# Minibinder design against a Gilliamella DUF4123 domain-containing protein

Target sequence: MIKTILDEEINHTIAEQIQQFGKMYLLVDPKINDNFFFDNYFEFESIVPIRDRQDTVSQDHELLQLCAIPKQTTYIEQLIIELKNKKSAAIALIASPYSIKYIQNHINNAMFMSYNGSKYLLRFYDSHVLKHLIEILNEKQLNNLLGCIEYWYYWQNSYTQLHHKPELILSNINYHPNNG

Starting binder: MSSEEEARAALLALVRKLGLDESEYELEVDDAEADDDDDEVYIFAPITRKDGTAFPMFLRRRRGNDDEPDIIIARR

Co-folded model of the target and the binder:
């Protein structure tokens, strides 16, 4: 289910998610030089890479970073600002009751696909790709894509600076901790 | 592998991964490369659902290292 959240409501909505799950994660593109992420790197509780486990030769193996966010809510407002910033390394905020390792493994499995020995990267975490996936997937398929992820907060960019698109939420309405 | 073969293999990988119904989609492949000749080449391979919903698919292939396409991007 997709929900559009107004700017004035986003902080309250995220605070409720932290209260419910106690865990929030930031998905980051490590190739983008982002002063906010660099300046706050040590304030994350943990950071794990997401990479192609089977590729031992390529230099592009750390495709994403997954960062565990402390329970403190004062940090969240800055992260929401970064999600709106097109030059930011921030891709999405993720809410889940699962551990960072479990989410790391799920995202890793979701982003790679193969056919007849050829391997492909599904950039499902890219907001433009995700928008199209949401339009073609049914509820069961979308829930399988999200897996252990309860909520996916992302920003859909506007083409004009006069328009400020609200944050979008992708929720897994049939989520269970042991769906699997 | 030709551009058509690559796009079809990528579509079949996508269909298998996501559990789509292959029979609901039609693949059209533009034989021309969709972008410039820098370090990256895009194969523009739009797919359409039979109900008329468009779902553009792109493959990115790095020039000079053509072992595998490593990105599927849908963008406008």
């Amino acid at each position: 289910m997709i929900k559009t959240i107004l700017d004035e409501e986003i902080n309250h909505t995220i605070a409720e998610q932290i209260q419910q799950f106690g865990k929030m994660y930031l998905l980051v593109d490590p190739k983008i030089n982002d002063n906010f992420f660099f300046d706050n790197y040590f304030e994350f509780e943990s950071i794990v890479p997401i990479r192609d486990r089977q590729d031992t030769v390529s230099q592009d193996h750390e495709l994403l970073q997954l960062c565990a966010i402390p329970k403190q809510t004062t940090y969240i407002e800055q992260l929401i600002i970064e999600l709106k910033n097109k030059k930011s390394a921030a891709i999405a905020l993720i809410a889940s009751p699962y551990s960072i390792k479990y989410i790391q493994n799920h995202i890793n499995n979701a982003m790679f696909m193969s056919y007849n020995g050829s391997k492909y990267l599904l950039r499902f975490y890219d907001s433009h790709v995700l928008k199209h996936l949401i339009e073609i997937l049914n509820e069961k398929q979308l829930n399988n894509l999200l897996g252990c992820i309860e909520y996916w907060y992302y920003w859909q960019n506007s083409y004009t600076q006069l328009h400020h698109k609200p944050e979008l939420i992708l929720s897994n309405i049939n989520y269970h901790p042991n769906n699997g | 592998m030709s551009s058509e073969e690559e796009a079809r293999a990528a579509l079949l990988a996508l269909v298998r991964k996501l559990g789509l119904d292959e029979s609901e989609y039609e693949l059209e492949v533009d034989d021309a490369e969709a972008d410039d000749d820098d370090d990256e080449v895009y194969i523009f391979a739009p797919i359409t659902r039979k109900d008329g919903t468009a779902f553009p698919m792109f493959l990115r292939r790095r020039r000079g290292n053509d072992d595998e396409p490593d990105i599927i991007i849908a963008r406008r």

All structures and effects on binding described here were computed by a model, not measured.

## 1. K17R and L59F

The candidate carrying K17R and L59F was predicted to underperform the starting binder. K17, in the binder's first helix, had hydrogen-bonded to the backbone of target N109 and F112 and packed against A110 and M113. Arginine kept only the N109 and M113 contacts, perhaps because its broad tip fitted less well. F59 also lost leucine's faint contact with target Y120, so either mutation could have been responsible.

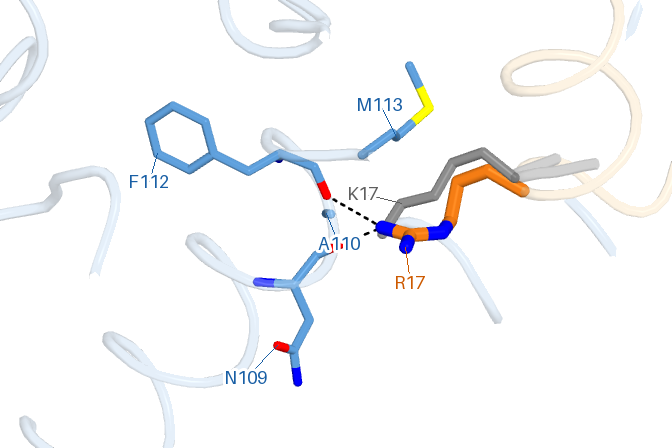
K17R (old side chain gray, new orange) beside target N109, A110, F112 and M113 (blue). Only one of the repeated predictions is pictured each time, with dashes for its possible hydrogen bonds; the description keeps to bonds found in a majority of the models.

## 2. Y25M and A54Q

Next came Y25M and A54Q, which left predicted binding about the same. The binder's loop residue Y25 had only grazed target I136, and M25 made no lasting contact. Neither alanine nor glutamine at 54 engaged the target, so both positions seemed peripheral. The mutations were not kept.

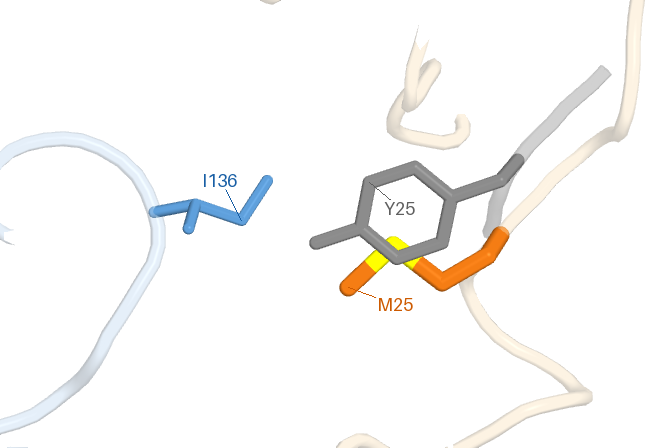
Y25M near target I136.

## 3. A13M

For the A13M variant, the computed strength of binding shrank. A13, in the binder's first helix, had nestled against target M113 and Y120. Methionine left Y120 and lay against M113, S114 and Y115, while binder L12 lost target Y115 and binder K17 lost its hydrogen bond to target F112. The longer side chain probably kept the helix from seating closely.

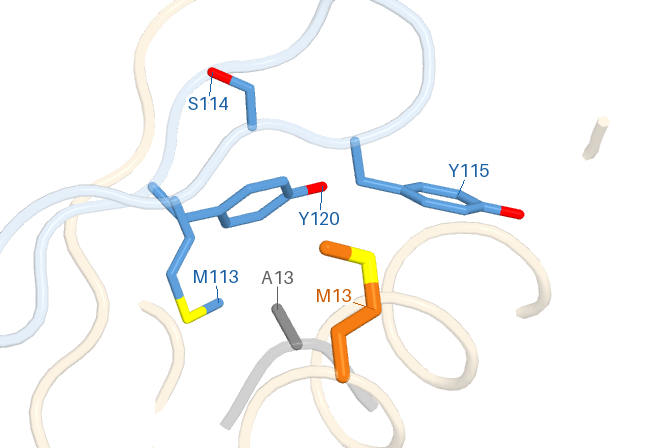
A13M with target M113, S114, Y115 and Y120.

## 4. L14K and R62E

Per the model, L14K with R62E probably lowered affinity sharply. The candidate could not be placed on the target with confidence. Binder L14 had packed against target M113 and L122, whereas R62 had made no stable contact. Forcing a charge into that hydrophobic patch was the likelier cause, although the mutations were not separated.

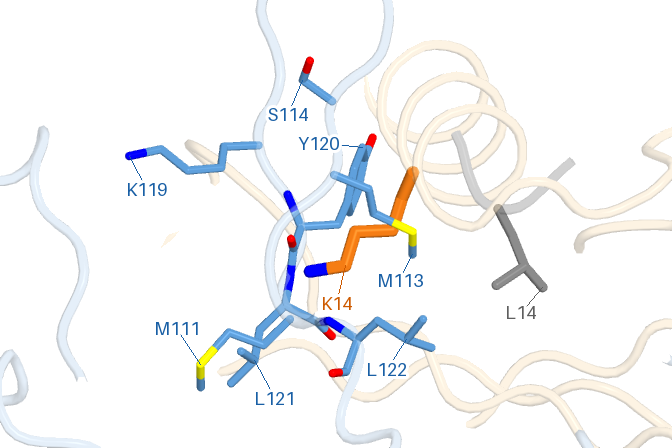
L14K, laid onto the earlier design's pose, near target M113, Y120 and L122.

## 5. L59M

The binder was modified through L59M, and its predicted affinity fell. L59, on a binder strand, had only brushed target Y120, and methionine made no persistent contact. So small a change hardly explained the result, but it suggested that L59F could have contributed to the first candidate's decline.

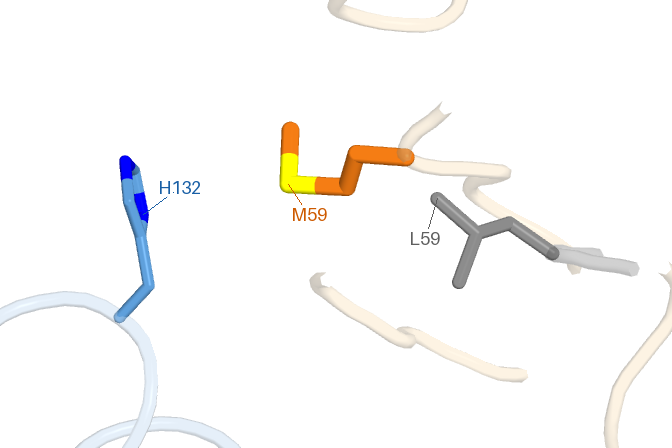
L59M near target H132, with the old binder laid onto the new pose.

## 6. A10L and R49N

With A10L and R49N, the binder was predicted to fall far behind the best design so far, and no reliable binding mode emerged. A10, in the first helix, had rested against target Y120, while R49, on a strand, had skimmed target I136. Leucine may have crowded the tyrosine ring, though the loss of arginine could also have mattered.

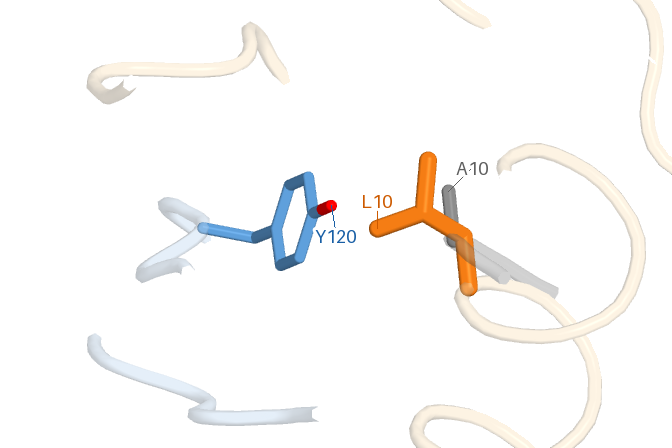
A10L beside target Y120.

## 7. A9N and L12I

The pair A9N and L12I helped binding in the prediction. Both positions, in the binder's first helix, packed against target Y115 before and after. Asparagine's amide or isoleucine's branching may have suited the ring better, but the contacts did not reveal which mattered. This candidate became the best design so far.

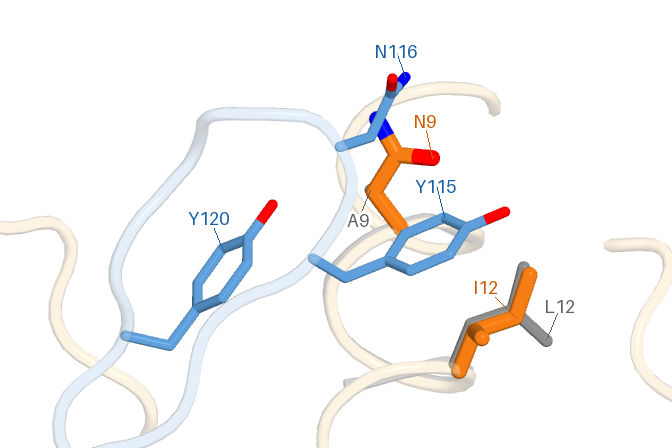
A9N and L12I with target Y115, N116 and Y120.

## 8. I73L

For the I73L variant, modelled binding weakened. In a loop near the binder's C-terminus, I73 had lightly touched target V129. Leucine packed against both V129 and H132, and binder A13 gained contact with target S114. The added contacts did not explain the decline; isoleucine's shape may have better supported the local backbone.

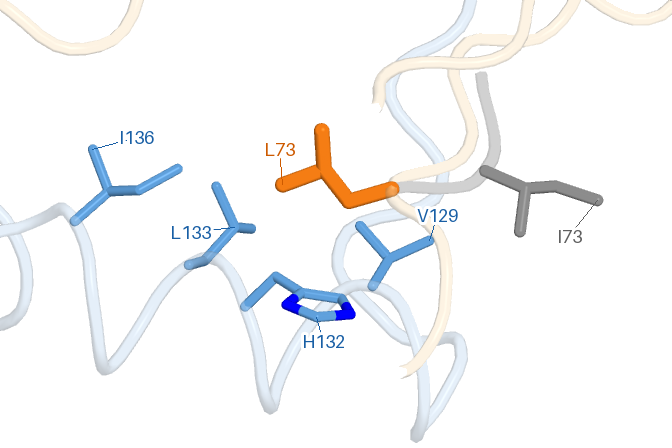
I73L with target V129, H132, L133 and I136, the old binder laid onto the new pose.

## 9. A10R

According to the model, A10R probably cost a great deal of affinity. Arginine still touched target Y120, but the binder shifted. Despite some new contacts along its first helix, L20 came away from target I136, R49 lost its hydrogen bond to the I136 backbone, and F55 left target E135. This lone mutation suggested that position 10 had little room for a large side chain.

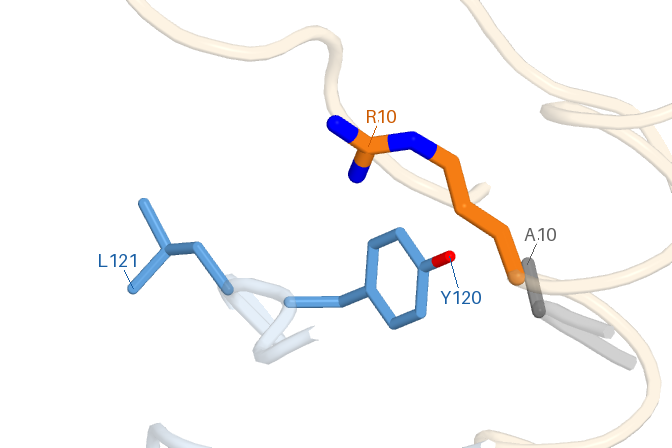
A10R beside target Y120 and L121.

## 10. F44I and E68I

When F44I and E68I were introduced, predicted affinity rose. The binder's loop residue E68 had no stable contact in the best design so far, whereas isoleucine packed against target D52, F112, K119, Y120 and L121. Binder I71 also gained a backbone-to-backbone hydrogen bond with target R123.

A nonpolar side chain plausibly suited this partly aromatic surface and avoided repulsion from D52. Strand position 44 made no steady contact either way, but an indirect effect remained possible. Both mutations were carried forward.

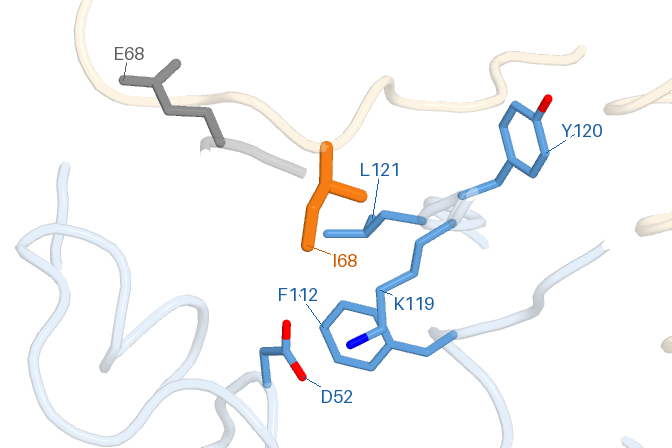
E68I with target D52, F112, K119, Y120 and L121, the old binder laid onto the new pose.

## 11. L14I and I72M

The binder carrying L14I and I72M was expected to bind less well than the best design so far. Isoleucine at 14 kept target L122 but lost M113, suggesting that this patch needed leucine's shape as well as its hydrophobicity. M72, on the binder's last strand, kept target R123 and added V129, while neighbouring I73 lost target I136. Either mutation could have carried the cost.

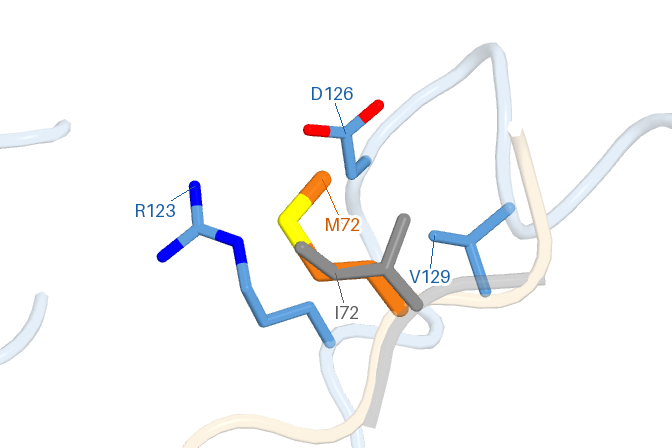
I72M with target R123, D126 and V129.

## 12. I12L and N65Y

Then came I12L and N65Y, which hurt predicted binding badly. The restored leucine still packed against target Y115, and Y65 grazed target H61 from a previously unengaged loop position. Despite new hydrogen bonds elsewhere, binder I71 lost its backbone bond to target R123, and binder I73 left target V129 and I136. Loosening of this C-terminal stretch may have explained the drop, but neither mutation could be singled out.

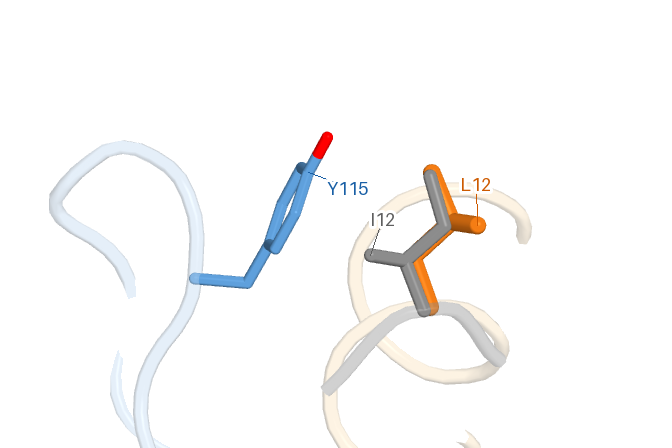
I12L beside target Y115.

## 13. N9Q and A10G

For the variant with N9Q and A10G, the computed strength of binding declined. Binder N9 had by now packed against both target Y115 and Y120, but glutamine kept only Y115. Glycine, lacking alanine's methyl group, scarcely reached Y120. Both mutations thus thinned the packing on that ring, and glycine may also have destabilized the helix.

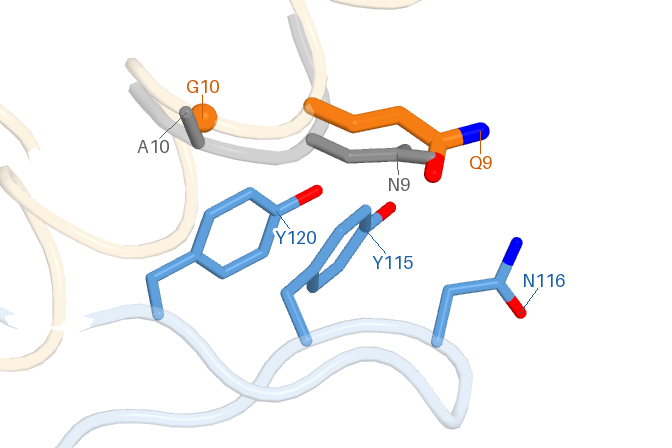
N9Q and A10G with target Y115, N116 and Y120.

## 14. R75H

Per the model, R75H probably boosted affinity. Neither side chain at this loop position near the binder's end made lasting contact with the target. Binder I73 traded target I136 for L122, and binder I68 lost target L121. These shifts gave no clear explanation, and the effect was presumably indirect. H75 joined the best design so far.

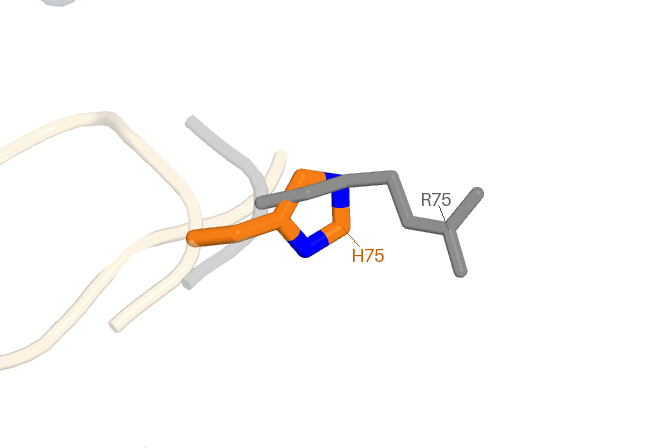
R75H, with no target residue close enough to be drawn.

## 15. A13G and I47T

The binder was altered through A13G and I47T, and its expected affinity fell steeply. Glycine lost alanine's packing on target M113 and Y120, only skimming M113 and Y115. T47, on a strand, lost a marginal contact with target I136, and binder R49 lost its hydrogen bond to that residue's backbone. Together with A13M, this suggested that alanine was the best-fitting size tried at 13, although I47T may have shared the blame.

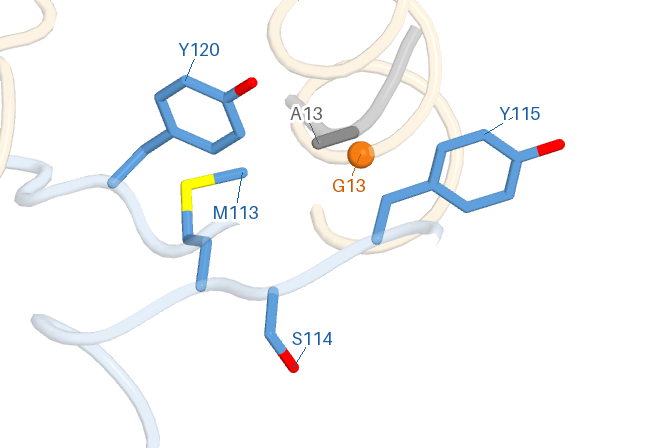
A13G with target M113, S114, Y115 and Y120.

## 16. A10L and L18F

The candidate with A10L and L18F was predicted to trail the best design so far by a wide margin. L18, in the binder's first helix, had packed against target L137. Phenylalanine added L122, L133 and L145, with a backbone hydrogen bond to Q141, but binder L14 lost target L122. L10 still touched target Y120. Every enlargement at 10 had accompanied a large decline, which made A10L the stronger suspect and left L18F's own effect unknown.

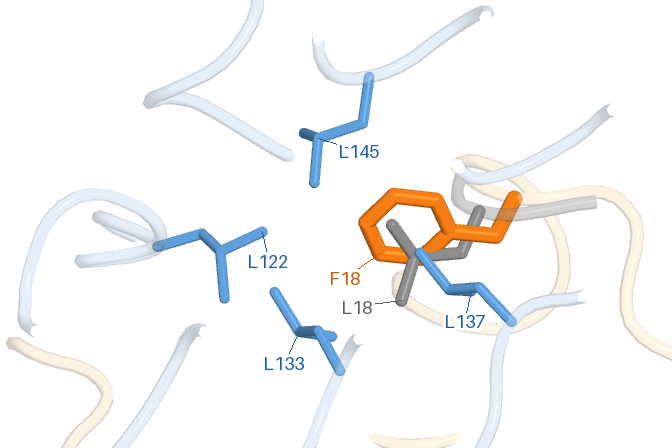
L18F with target L122, L133, L137 and L145.

## What this target wants from a binder

The best design overall carried A9N, L12I, F44I, E68I and R75H, and was predicted to bind far better than the start, with a confidently modelled interface.

Final binder: MSSEEEARNALIALVRKLGLDESEYELEVDDAEADDDDDEVYIIAPITRKDGTAFPMFLRRRRGNDDIPDIIIAHR

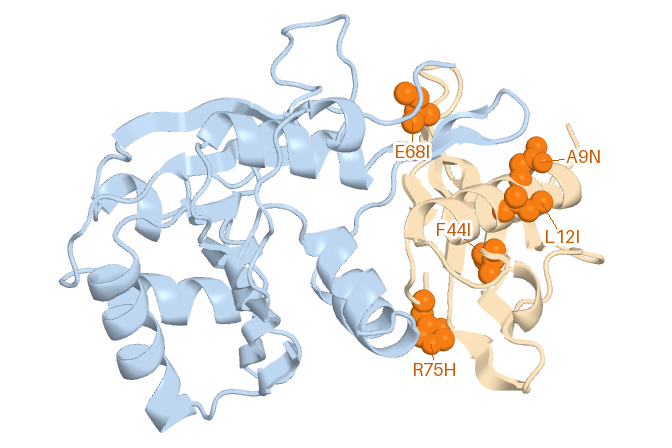
The final complex, with the target pale blue, the binder pale orange and the changed side chains as orange spheres.

The predictions favored a helix seated closely on target M113, Y115 and Y120. In the binder, that meant alanine at 10 and 13, N9 and I12 against Y115, leucine at 14 against M113 and L122, and lysine at 17 bonding to the backbone of N109 and F112. Binder L18, L20, R49 and F55 covered the region around target I136 and L137.

They also favored an extended C-terminal stretch, with nonpolar I68 against target F112, K119 and Y120, and I73 against target V129, H132 and L133. In between, the backbones of binder P69 and I71 paired with target L121 and R123, and binder D66 and D70 formed salt bridges with target R53 and R123, respectively.

The predictions argued against bulk or glycine at binder positions 10 and 13, charge at 14, and replacing L59 or I73, though some of that evidence came from paired mutations. Extra contacts alone did not guarantee stronger predicted binding.